# Antibody Fv variants against a phage integrase N-terminal SAM-like domain-containing protein

Target, from Marinilabiliaceae: MRKKTSLTIVERAMVLVPEFKSRAVKLEHQVVLRGQSASTLNNYIRRIALFVIHFEKLPEQVSEDEINEYLVALARDPKAPSRSSFKHMVYGLRYYYRLLGMNKKAIALPSLKQDTKLPIVLNQQELKMLFAV

Starting Fv, with heavy (H:) and light (L:) chains each numbered sequentially: VH: DVKLVESGGGLVKLGGSLKLSCAASGFTLDDYDMSWVRQTPEKRLELVATIFDPDGLKYHPDTMKGRFTISRDNAKNTLYLQMSSLKSEDTALYYCARHQDDPDRAPLYWGQGTTLTVSS VL: DVVMTQTPLSLPVSLGDPASISCRSSQSILSLIFRTYLHWYLQKPGQSPKLLIYKISNRASGVPDKFSGSGSGTDFTLKISRVEAEDQGVYFCSQRHDYDTTFGGGTKLEIK

Backbone model:
């Protein structure tokens, strides 16, 4: 029987990019302070951690062009996660950038289509930010 | 039977270098997280480094970073610790340790240790 | 980062009496993102450490049921219901916090 890997995705990101630990703590605190569930934190932090593992640097250190190229590759990969996984990556990154006050990067992320049902884990503030005019 | 045998310790001058070895038997080295843990003369235990299975990702605490490097040779089933820029506070008994399977994550099997003494 | 503080540092105890050792962590192990596992070890004179208790309250293989662990949050306790001469040595708590492992300073248990 194959042994499970000892490090979680979040733990791997923290080893690769030690500064990510402080960002992960900040994410947890905000999820708790906003009354959001552990499921919400898990959805966002796992996606952000995968992003950090891929680039081996913090999301704020990744250029808009690199982010877009990554998201296009994710959307086109035939082995890629479902449409839900793509949406979680976009929502997770937007949440992250908003949390850090990096509104320009948050706005630069792809907009979701109007007919796409948003994940149940988004709160009213996140929905407002996503559709702000 | 799980067995870990450390070797390569000795007397080294300040600023010197030394490579410790840990021969593993009774298990396949890269199936487990492996650590070097040292015990100071004051009997305190400190993590020196961890190498994580299966991909060999490495962790070194800040006090060891840049001076110590954990590695393994899967063909020889041997764990290594490369040490450089040695300081007097590095004088200790160095243990090789195998962690339990996930999810317990406790060092379970410890070798007998090999002594490093750093002198001026 | 996680600092483990053990008390007492020295624990003289009469043969057959109970003993209790405390370990306090600088961070709660109930964090949603920090998967902290608390363990207890016994190091007898001239020997390497041996695992007694893992994940707060689980006895390692071959460990007598006189050893028990408990605790939550930041406060953890190892209890020995009846101390025997073979229980002498230094007891360490430890935790694995994500990728890091830290140890308490140790508690020397001696028969007085």
């Amino acid at each position: 029987m194959r042994k499970k890997t000892s490090l979680t995705i979040v733990e791997r990101a923290m080893v690769l990019v030690p500064e990510f630990k402080s960002r992960a703590v900040k994410l947890e605190h905000q999820v708790v302070l906003r009354g959001q569930s552990a499921s919400t934190l898990n959805n966002y932090i796992r996606r952000i951690a995968l992003f950090v593992i891929h680039f081996e640097k913090l999301p704020e250190q990744v250029s808009e062009d690199e982010i877009n190229e990554y998201l296009v590759a994710l959307a086109r990969d035939p082995k890629a996660p479902s449409r839900s996984s793509f949406k979680h990556m976009v929502y997770g990154l937007r949440y992250y950038y908003r949390l850090l006050g990096m509104n320009k990067k948050a706005i630069a992320l792809p907009s979701l289509k109007q007919d796409t049902k948003l994940p149940i884990v988004l709160n009213q503030q996140e929905l407002k930010m996503l559709f702000a005019v | 039977d799980v067995k870990l045998v450390e070797s390569g310790g000795g007397l080294v001058k300040l600023g010197g270098s030394l490579k410790l070895s840990c021969a593993a038997s009774g298990f396949t080295l890269d199936d487990y997280d492996m650590s070097w843990v040292r015990q100071t003369p004051e009997k305190r235990l400190e993590l020196v480094a961890t190498i994580f299975d299966p991909d060999g990702l490495k962790y070194h605490p800040d006090t060891m970073k840049g001076r110590f490097t954990i590695s393994r040779d899967n063909a020889k089933n041997t764990l290594y610790l490369q040490m450089s820029s040695l300081k007097s506070e590095d004088t200790a008994l160095y243990y090789c340790a195998r962690h339990q399977d996930d999810p317990d994550r406790a060092p379970l099997y410890w070798g007998q240790g090999t002594t490093l003494t750093v002198s001026s | 980062d996680v600092v483990m503080t053990q008390t007492p540092l020295s624990l003289p105890v009469s043969l057959g009496d109970p003993a209790s050792i405390s370990c306090r962590s600088s961070q709660s192990i109930l964090s949603l993102i920090f998967r902290t596992y608390l363990h207890w070890y016994l190091q007898k004179p001239g020997q390497s450490p041996k695992l007694l208790i893992y994940k707060i309250s689980n006895r390692a293989s071959g460990v007598p049921d006189k050893f028990s662990g408990s605790g939550s949050g930041t406060d953890f306790t190892l209890k020995i219901s009846r101390v025997e001469a073979e229980d002498q040595g230094v007891y360490f708590c430890s935790q694995r916090h994500d990728y890091d492992t830290t140890f308490g300073g140790g508690t020397k248990l001696e028969i007085k």

All structures and binding changes described here were computed, not measured.

## Round 1: H:D33E and H:D102E

In CDR-H1, H:D33 hydrogen-bonded to S6 in the target's N-terminal loop (target residues carry no prefix), while H:D102 in CDR-H3 only grazed K4. Lengthening both to glutamate was predicted to stabilize the complex, and this variant became the parent, the best design so far. H:E33 now packed against S6, and H:E102 made no lasting contact. Both swaps preserved charge, so the extra reach may have mattered, but their contributions could not be separated.

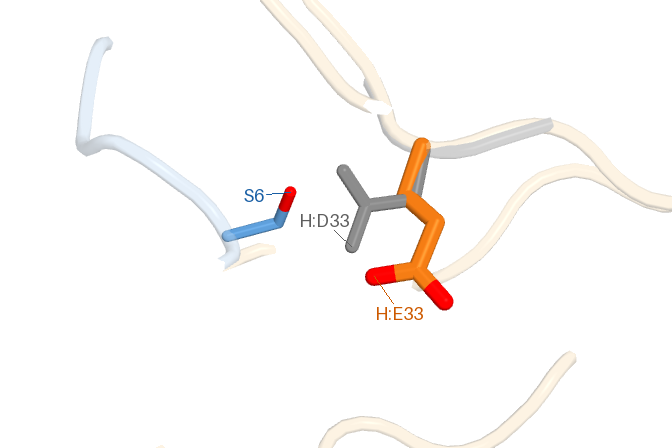
H:D33E beside S6, with the old side chain gray, the new one orange and target residues blue. In every panel, a dashed line is a polar contact in that particular model; only those that persist from model to model count as bonds in the text.

## Round 2: H:H99N and L:D98L

H:H99 in CDR-H3 had no persistent contact with the target. L:D98 in CDR-L3 lay against M14 and formed a salt bridge with K21, but sat close to the like charge of E11. The swaps were predicted to be tolerated, without a gain, so the parent was kept. H:N99 remained uninvolved, L:L98 packed against E11, M14 and K21, and H:L57 lost contact with R12. Relief of the repulsion may have roughly offset the lost salt bridge.

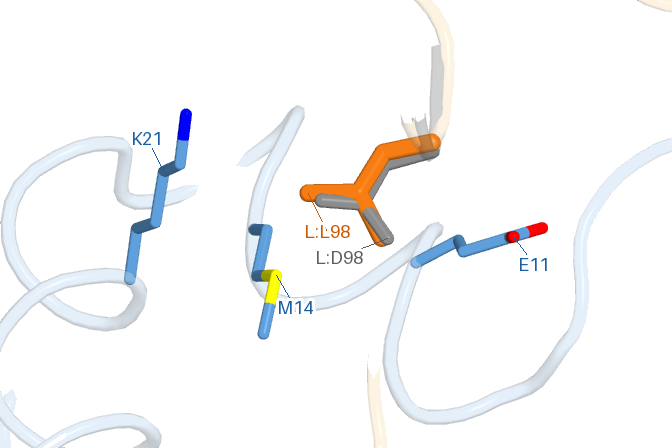
L:D98L with target residues E11, M14 and K21.

## Round 3: L:L32I and L:D98L

L:L32 in CDR-L1 packed against the helical residues E28 and L41, and its backbone hydrogen-bonded to E28. Changing it to isoleucine, while again replacing the aspartate between E11 and K21, was computed to be about neutral, and the parent stayed. L:I32 kept the backbone bond and packed against A38 and L41, while L:L98 sat as before. One nonpolar contact had apparently been traded for a similar one.

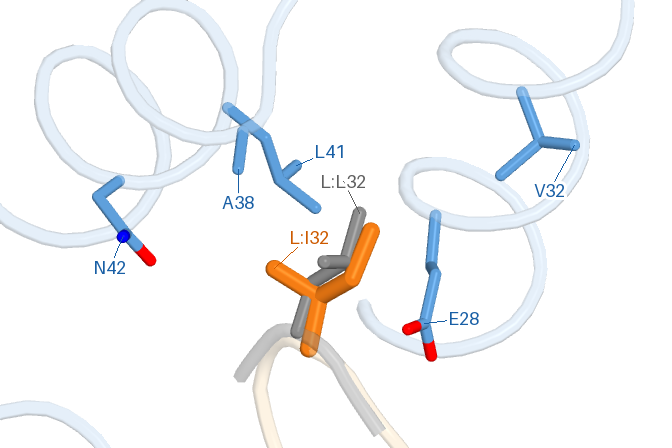
L:L32I among target residues E28, V32, A38, L41 and N42.

## Round 4: H:F52Y and L:L32I

H:F52 in CDR-H2 rested on L7, and L:L32 on E28 and L41. This pair of swaps was expected to give a much weaker binder and was dropped. The variant could not be placed reliably on the target, leaving no contacts to explain why two conservative changes fared so poorly.

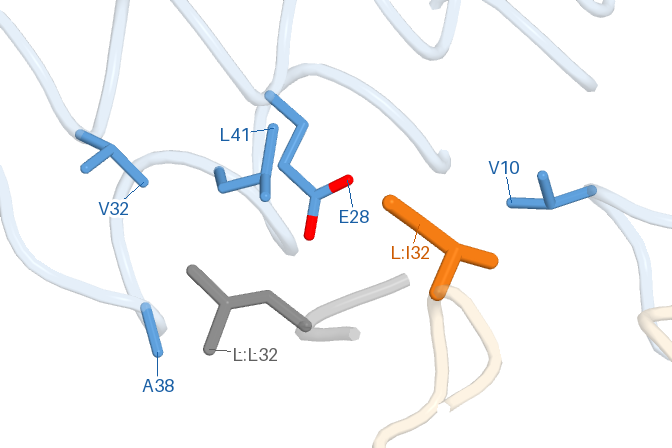
L:L32I laid onto the parent's pose, with V10, E28, V32, A38 and L41.

## Round 5: H:F52Y and L:D98L

The ring on L7 again received a hydroxyl group, this time alongside removal of the aspartate that paired with K21. The combination was computed to be unfavorable and was not kept. H:Y52 still lay on L7, while L:L98 touched M14 and K21 but not E11. Since the leucine had appeared in two neutral variants, suspicion fell on the tyrosine or the pairing, though the contacts showed no clear fault.

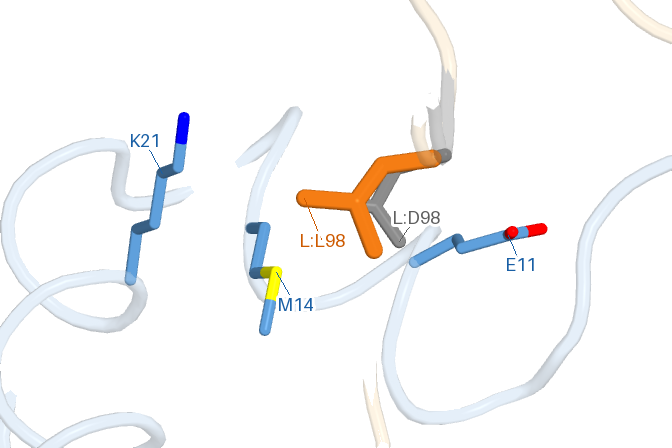
L:D98L beside E11, M14 and K21 of the target.

## Round 6: H:P54T and L:R35P

H:P54 in CDR-H2 packed against T5. L:R35 in CDR-L1 touched T8, hydrogen-bonded to the S6 backbone and formed a salt bridge with E11. The swaps were predicted to be severely damaging, and the parent stood. No dependable binding pose emerged. Proline cannot supply arginine's polar contacts, and removing one proline while adding another may have reshaped both loops.

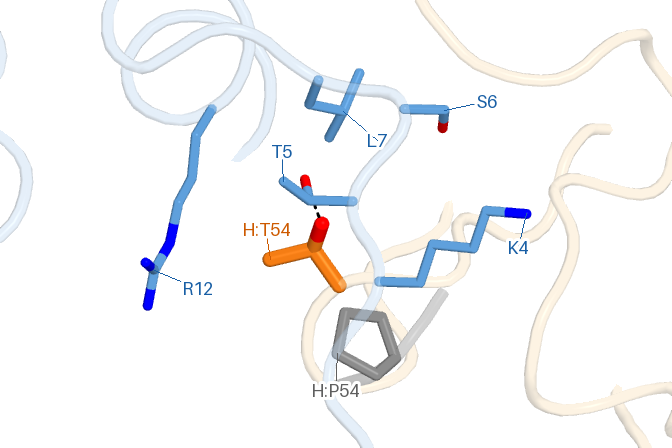
H:P54T near target residues K4, T5, S6, L7 and R12.

## Round 7: H:F52L and L:R35Q

Leucine replaced the ring that covered L7, and glutamine replaced the arginine that reached S6, T8 and E11. Together they were predicted to destabilize the complex greatly and were discarded. The binding geometry was uncertain. A smaller surface against L7, or the loss of a positive charge opposite E11, could have been responsible.

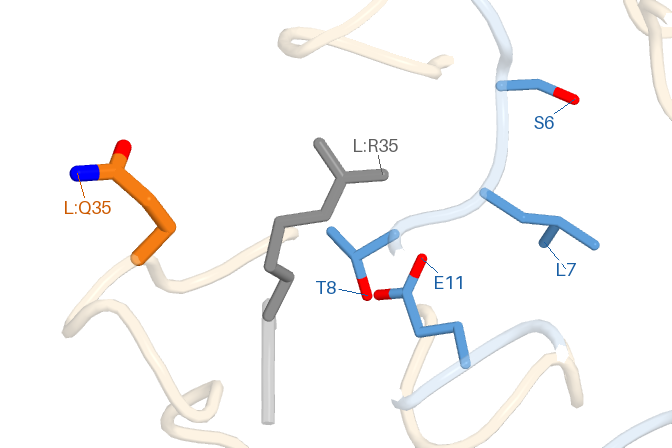
L:R35Q laid onto the parent's pose, with S6, L7, T8 and E11.

## Round 8: H:P103E and L:L32I

H:P103 in CDR-H3 made no sustained target contact, whereas L:L32 lay on E28 and L41. Swapping both was computed to be highly unfavorable, so the parent remained. The model found no convincing pose. The proline may have shaped a loop that already carried several acids, but L:L32I had now appeared in two large losses and could not be cleared.

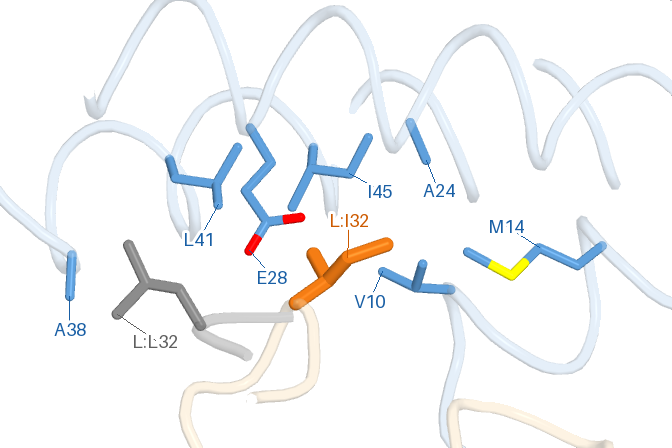
L:L32I with V10, M14, A24, E28, A38, L41 and I45.

## Round 9: H:F52Y and H:D104I

The phenylalanine on L7 became tyrosine once more, now together with a swap at H:D104, a CDR-H3 residue with no regular target contact. This pair was predicted to be advantageous and became the parent.

H:Y52 reached V15 as well as L7, while H:I104 stayed off the target. Elsewhere, H:E33 stopped packing on S6, H:L57 left R12, and L:L32 lost its backbone bond to E28. The tyrosine had featured in losses with other partners, so H:D104I may have helped indirectly, through loop shape or charge. The contacts alone did not explain the gain.

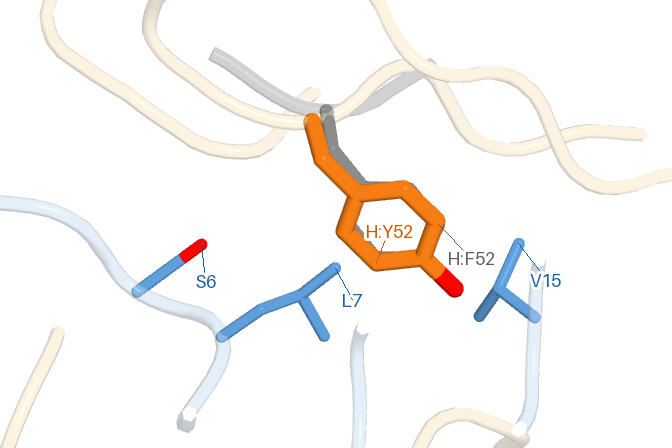
H:F52Y with target residues S6, L7 and V15.

## Round 10: H:D30S and L:Y99E

H:D30 in CDR-H1 formed a salt bridge with K3, and L:Y99 in CDR-L3 covered M14 and V15. The variant was expected to be a far weaker binder and was set aside. Its position on the target was unresolved. The swaps plausibly cost an ion pair while putting an acid on a nonpolar patch near E11.

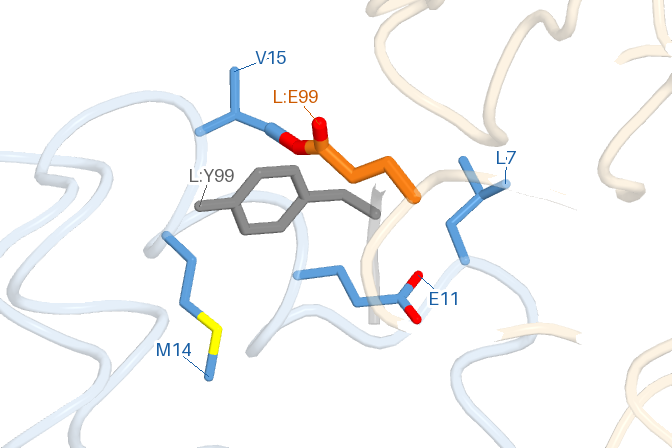
L:Y99E near L7, E11, M14 and V15.

## Round 11: L:L32Q and L:R96G

In this parent L:L32 packed against E28, and L:R96 in CDR-L3 only brushed L7 and E11. Replacing them was predicted to be very damaging, and neither swap was retained. No trustworthy pose was obtained. Glutamine may have suited the partly nonpolar site poorly, or glycine may have loosened CDR-L3.

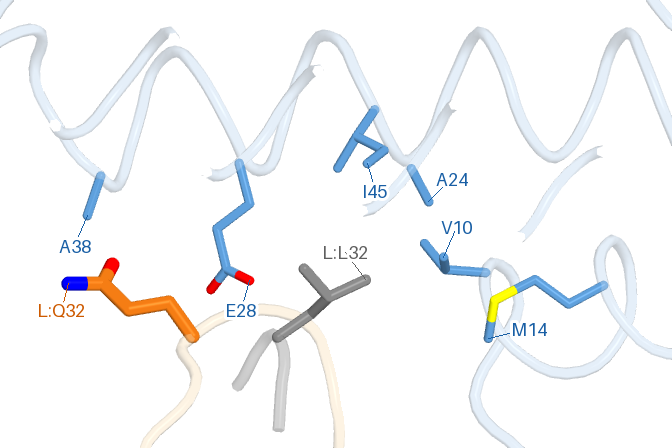
L:L32Q among V10, M14, A24, E28, A38 and I45.

## Round 12: H:E33D and H:D101V

H:E33 hydrogen-bonded to S6, while H:D101 in CDR-H3 lay at the fringe of K4, T5 and S6. Restoring aspartate at the first and placing valine at the second was predicted to destabilize the complex markedly, leaving the parent in place.

H:D33 packed on T5, H:V101 packed on K3, K4 and T5, and L:R96 gained a salt bridge with E11. However, H:Y52 left V15, and both H:D53 and H:R105 lost hydrogen bonds to the S6 backbone. The new contacts apparently did not make up for the poorer hold on S6.

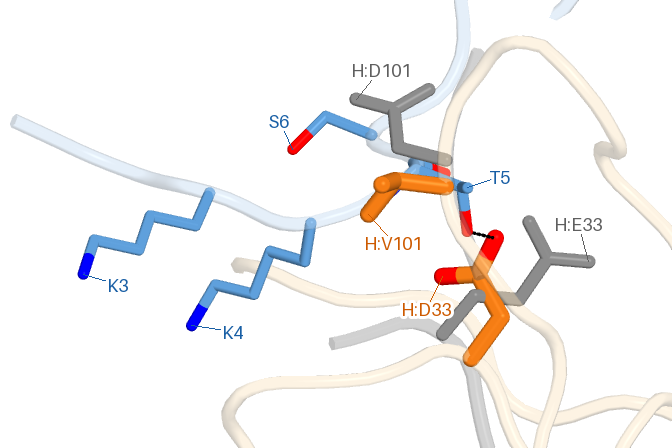
H:D101V and H:E33D with K3, K4, T5 and S6.

## Round 13: H:D53I and L:D98L

H:D53 in CDR-H2 packed on T5 and hydrogen-bonded to S6 and, through its own backbone, to R12. L:D98 still touched M14, paired with K21 and lay close to E11. Making both nonpolar was computed to be strongly favorable, and the variant became the parent.

H:I53 packed along K4, T5 and S6, with its backbone bonding to S6, including a main-chain to main-chain hydrogen bond. L:L98 covered E11, M14 and K21, and the three contacts lost in round 9 returned. L:D98L had brought no gain in earlier pairings, which suggested that the isoleucine contributed much by seating the target's loop closely, though it was never tested alone.

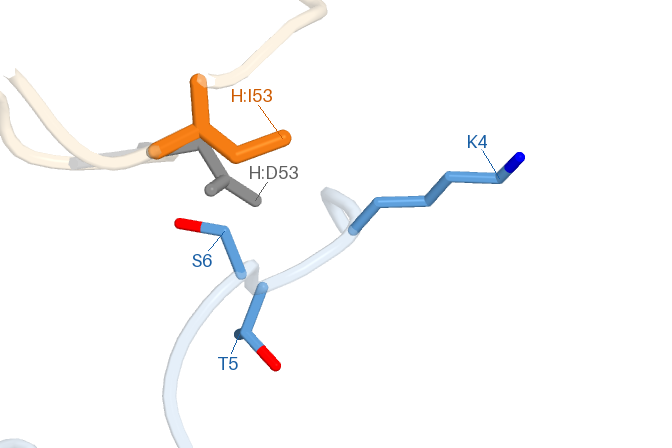
H:D53I against K4, T5 and S6.

## Round 14: H:E33H and L:S31K

H:E33 packed against S6, and L:S31 in CDR-L1 hydrogen-bonded to E28. With histidine and lysine in their places, the design was expected to be a much weaker binder and was not adopted.

H:H33 packed on and hydrogen-bonded to T5 and S6, and H:D30 and H:D31 gained backbone bonds to the same loop. L:K31 bonded to E28 through its backbone, without a salt bridge. Meanwhile H:I53 lost its packing on K4 and its backbone bonds to S6. The loop seemed to have shifted toward CDR-H1, at the expense of a better fit against CDR-H2.

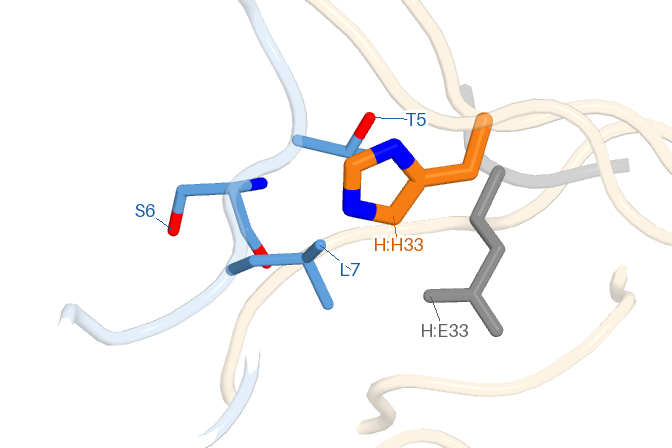
H:E33H beside T5, S6 and L7.

## Round 15: H:R105N and L:R35F

H:R105 in CDR-H3 hydrogen-bonded to the S6 backbone and formed a salt bridge with E11, whereas L:R35 no longer engaged the target consistently. Swapping both was predicted to destabilize the complex, and the parent was retained. Neither new side chain held a contact. The likeliest cost was at H:105, where asparagine was probably too short to reach S6 and had no charge to offer E11.

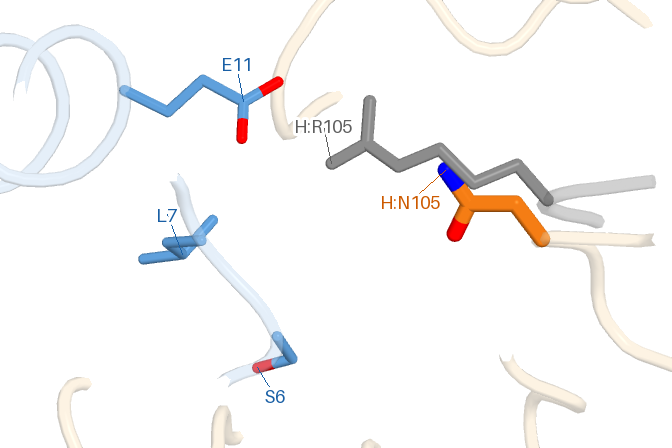
H:R105N with target residues S6, L7 and E11.

## The final design

The best design came from round 13 and was expected to be a far stronger binder than the starting Fv, with a confidently modelled interface. It carried H:D33E, H:F52Y, H:D53I, H:D102E, H:D104I and L:D98L.

Final sequence: VH: DVKLVESGGGLVKLGGSLKLSCAASGFTLDDYEMSWVRQTPEKRLELVATIYIPDGLKYHPDTMKGRFTISRDNAKNTLYLQMSSLKSEDTALYYCARHQDEPIRAPLYWGQGTTLTVSS VL: DVVMTQTPLSLPVSLGDPASISCRSSQSILSLIFRTYLHWYLQKPGQSPKLLIYKISNRASGVPDKFSGSGSGTDFTLKISRVEAEDQGVYFCSQRHLYDTTFGGGTKLEIK

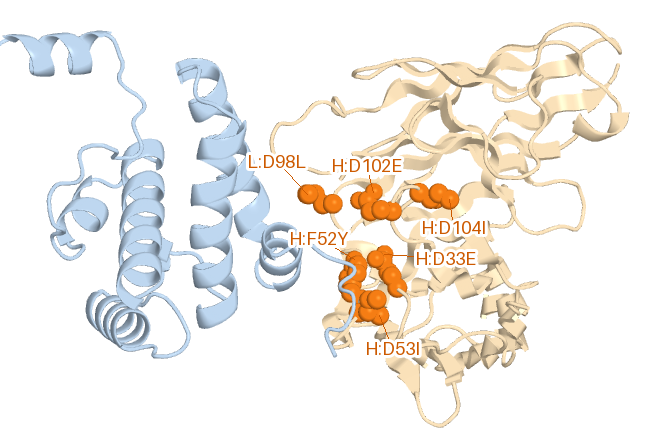
The final complex, with the target pale blue, the binder pale orange and side chains that differ from the start as orange spheres.

## What the target wants from a binder

At the target's N-terminal loop, the predictions favored close packing with hydrogen bonds to the S6 backbone. Isoleucine at H:53 supplied both, supported by glutamate at H:33, an aromatic ring at H:52 over L7, and proline at H:54. Complementary charges surrounded this site, with H:D30 opposite K3, H:D55 opposite R12 and H:R105 opposite E11.

On the helices, the modelled interface was mostly nonpolar. H:L57 covered V15 and L16, L:L98 and L:Y99 lay over M14, and L:L32, L:I33 and L:F34 spread across A24, V25, A38, L41 and I45. L:S31 hydrogen-bonded to E28, and L:H97 to K21. Several of these positions were never varied, so their support came from the structure alone.

The predictions disfavored variants that disturbed the hold on S6, removed charged partners of K3 or E11, put polar side chains at L:32 or L:99, or introduced glycine or altered prolines in the binding loops. Because all swaps came in pairs, these preferences remained inferences, and the same swap could fare differently with another partner.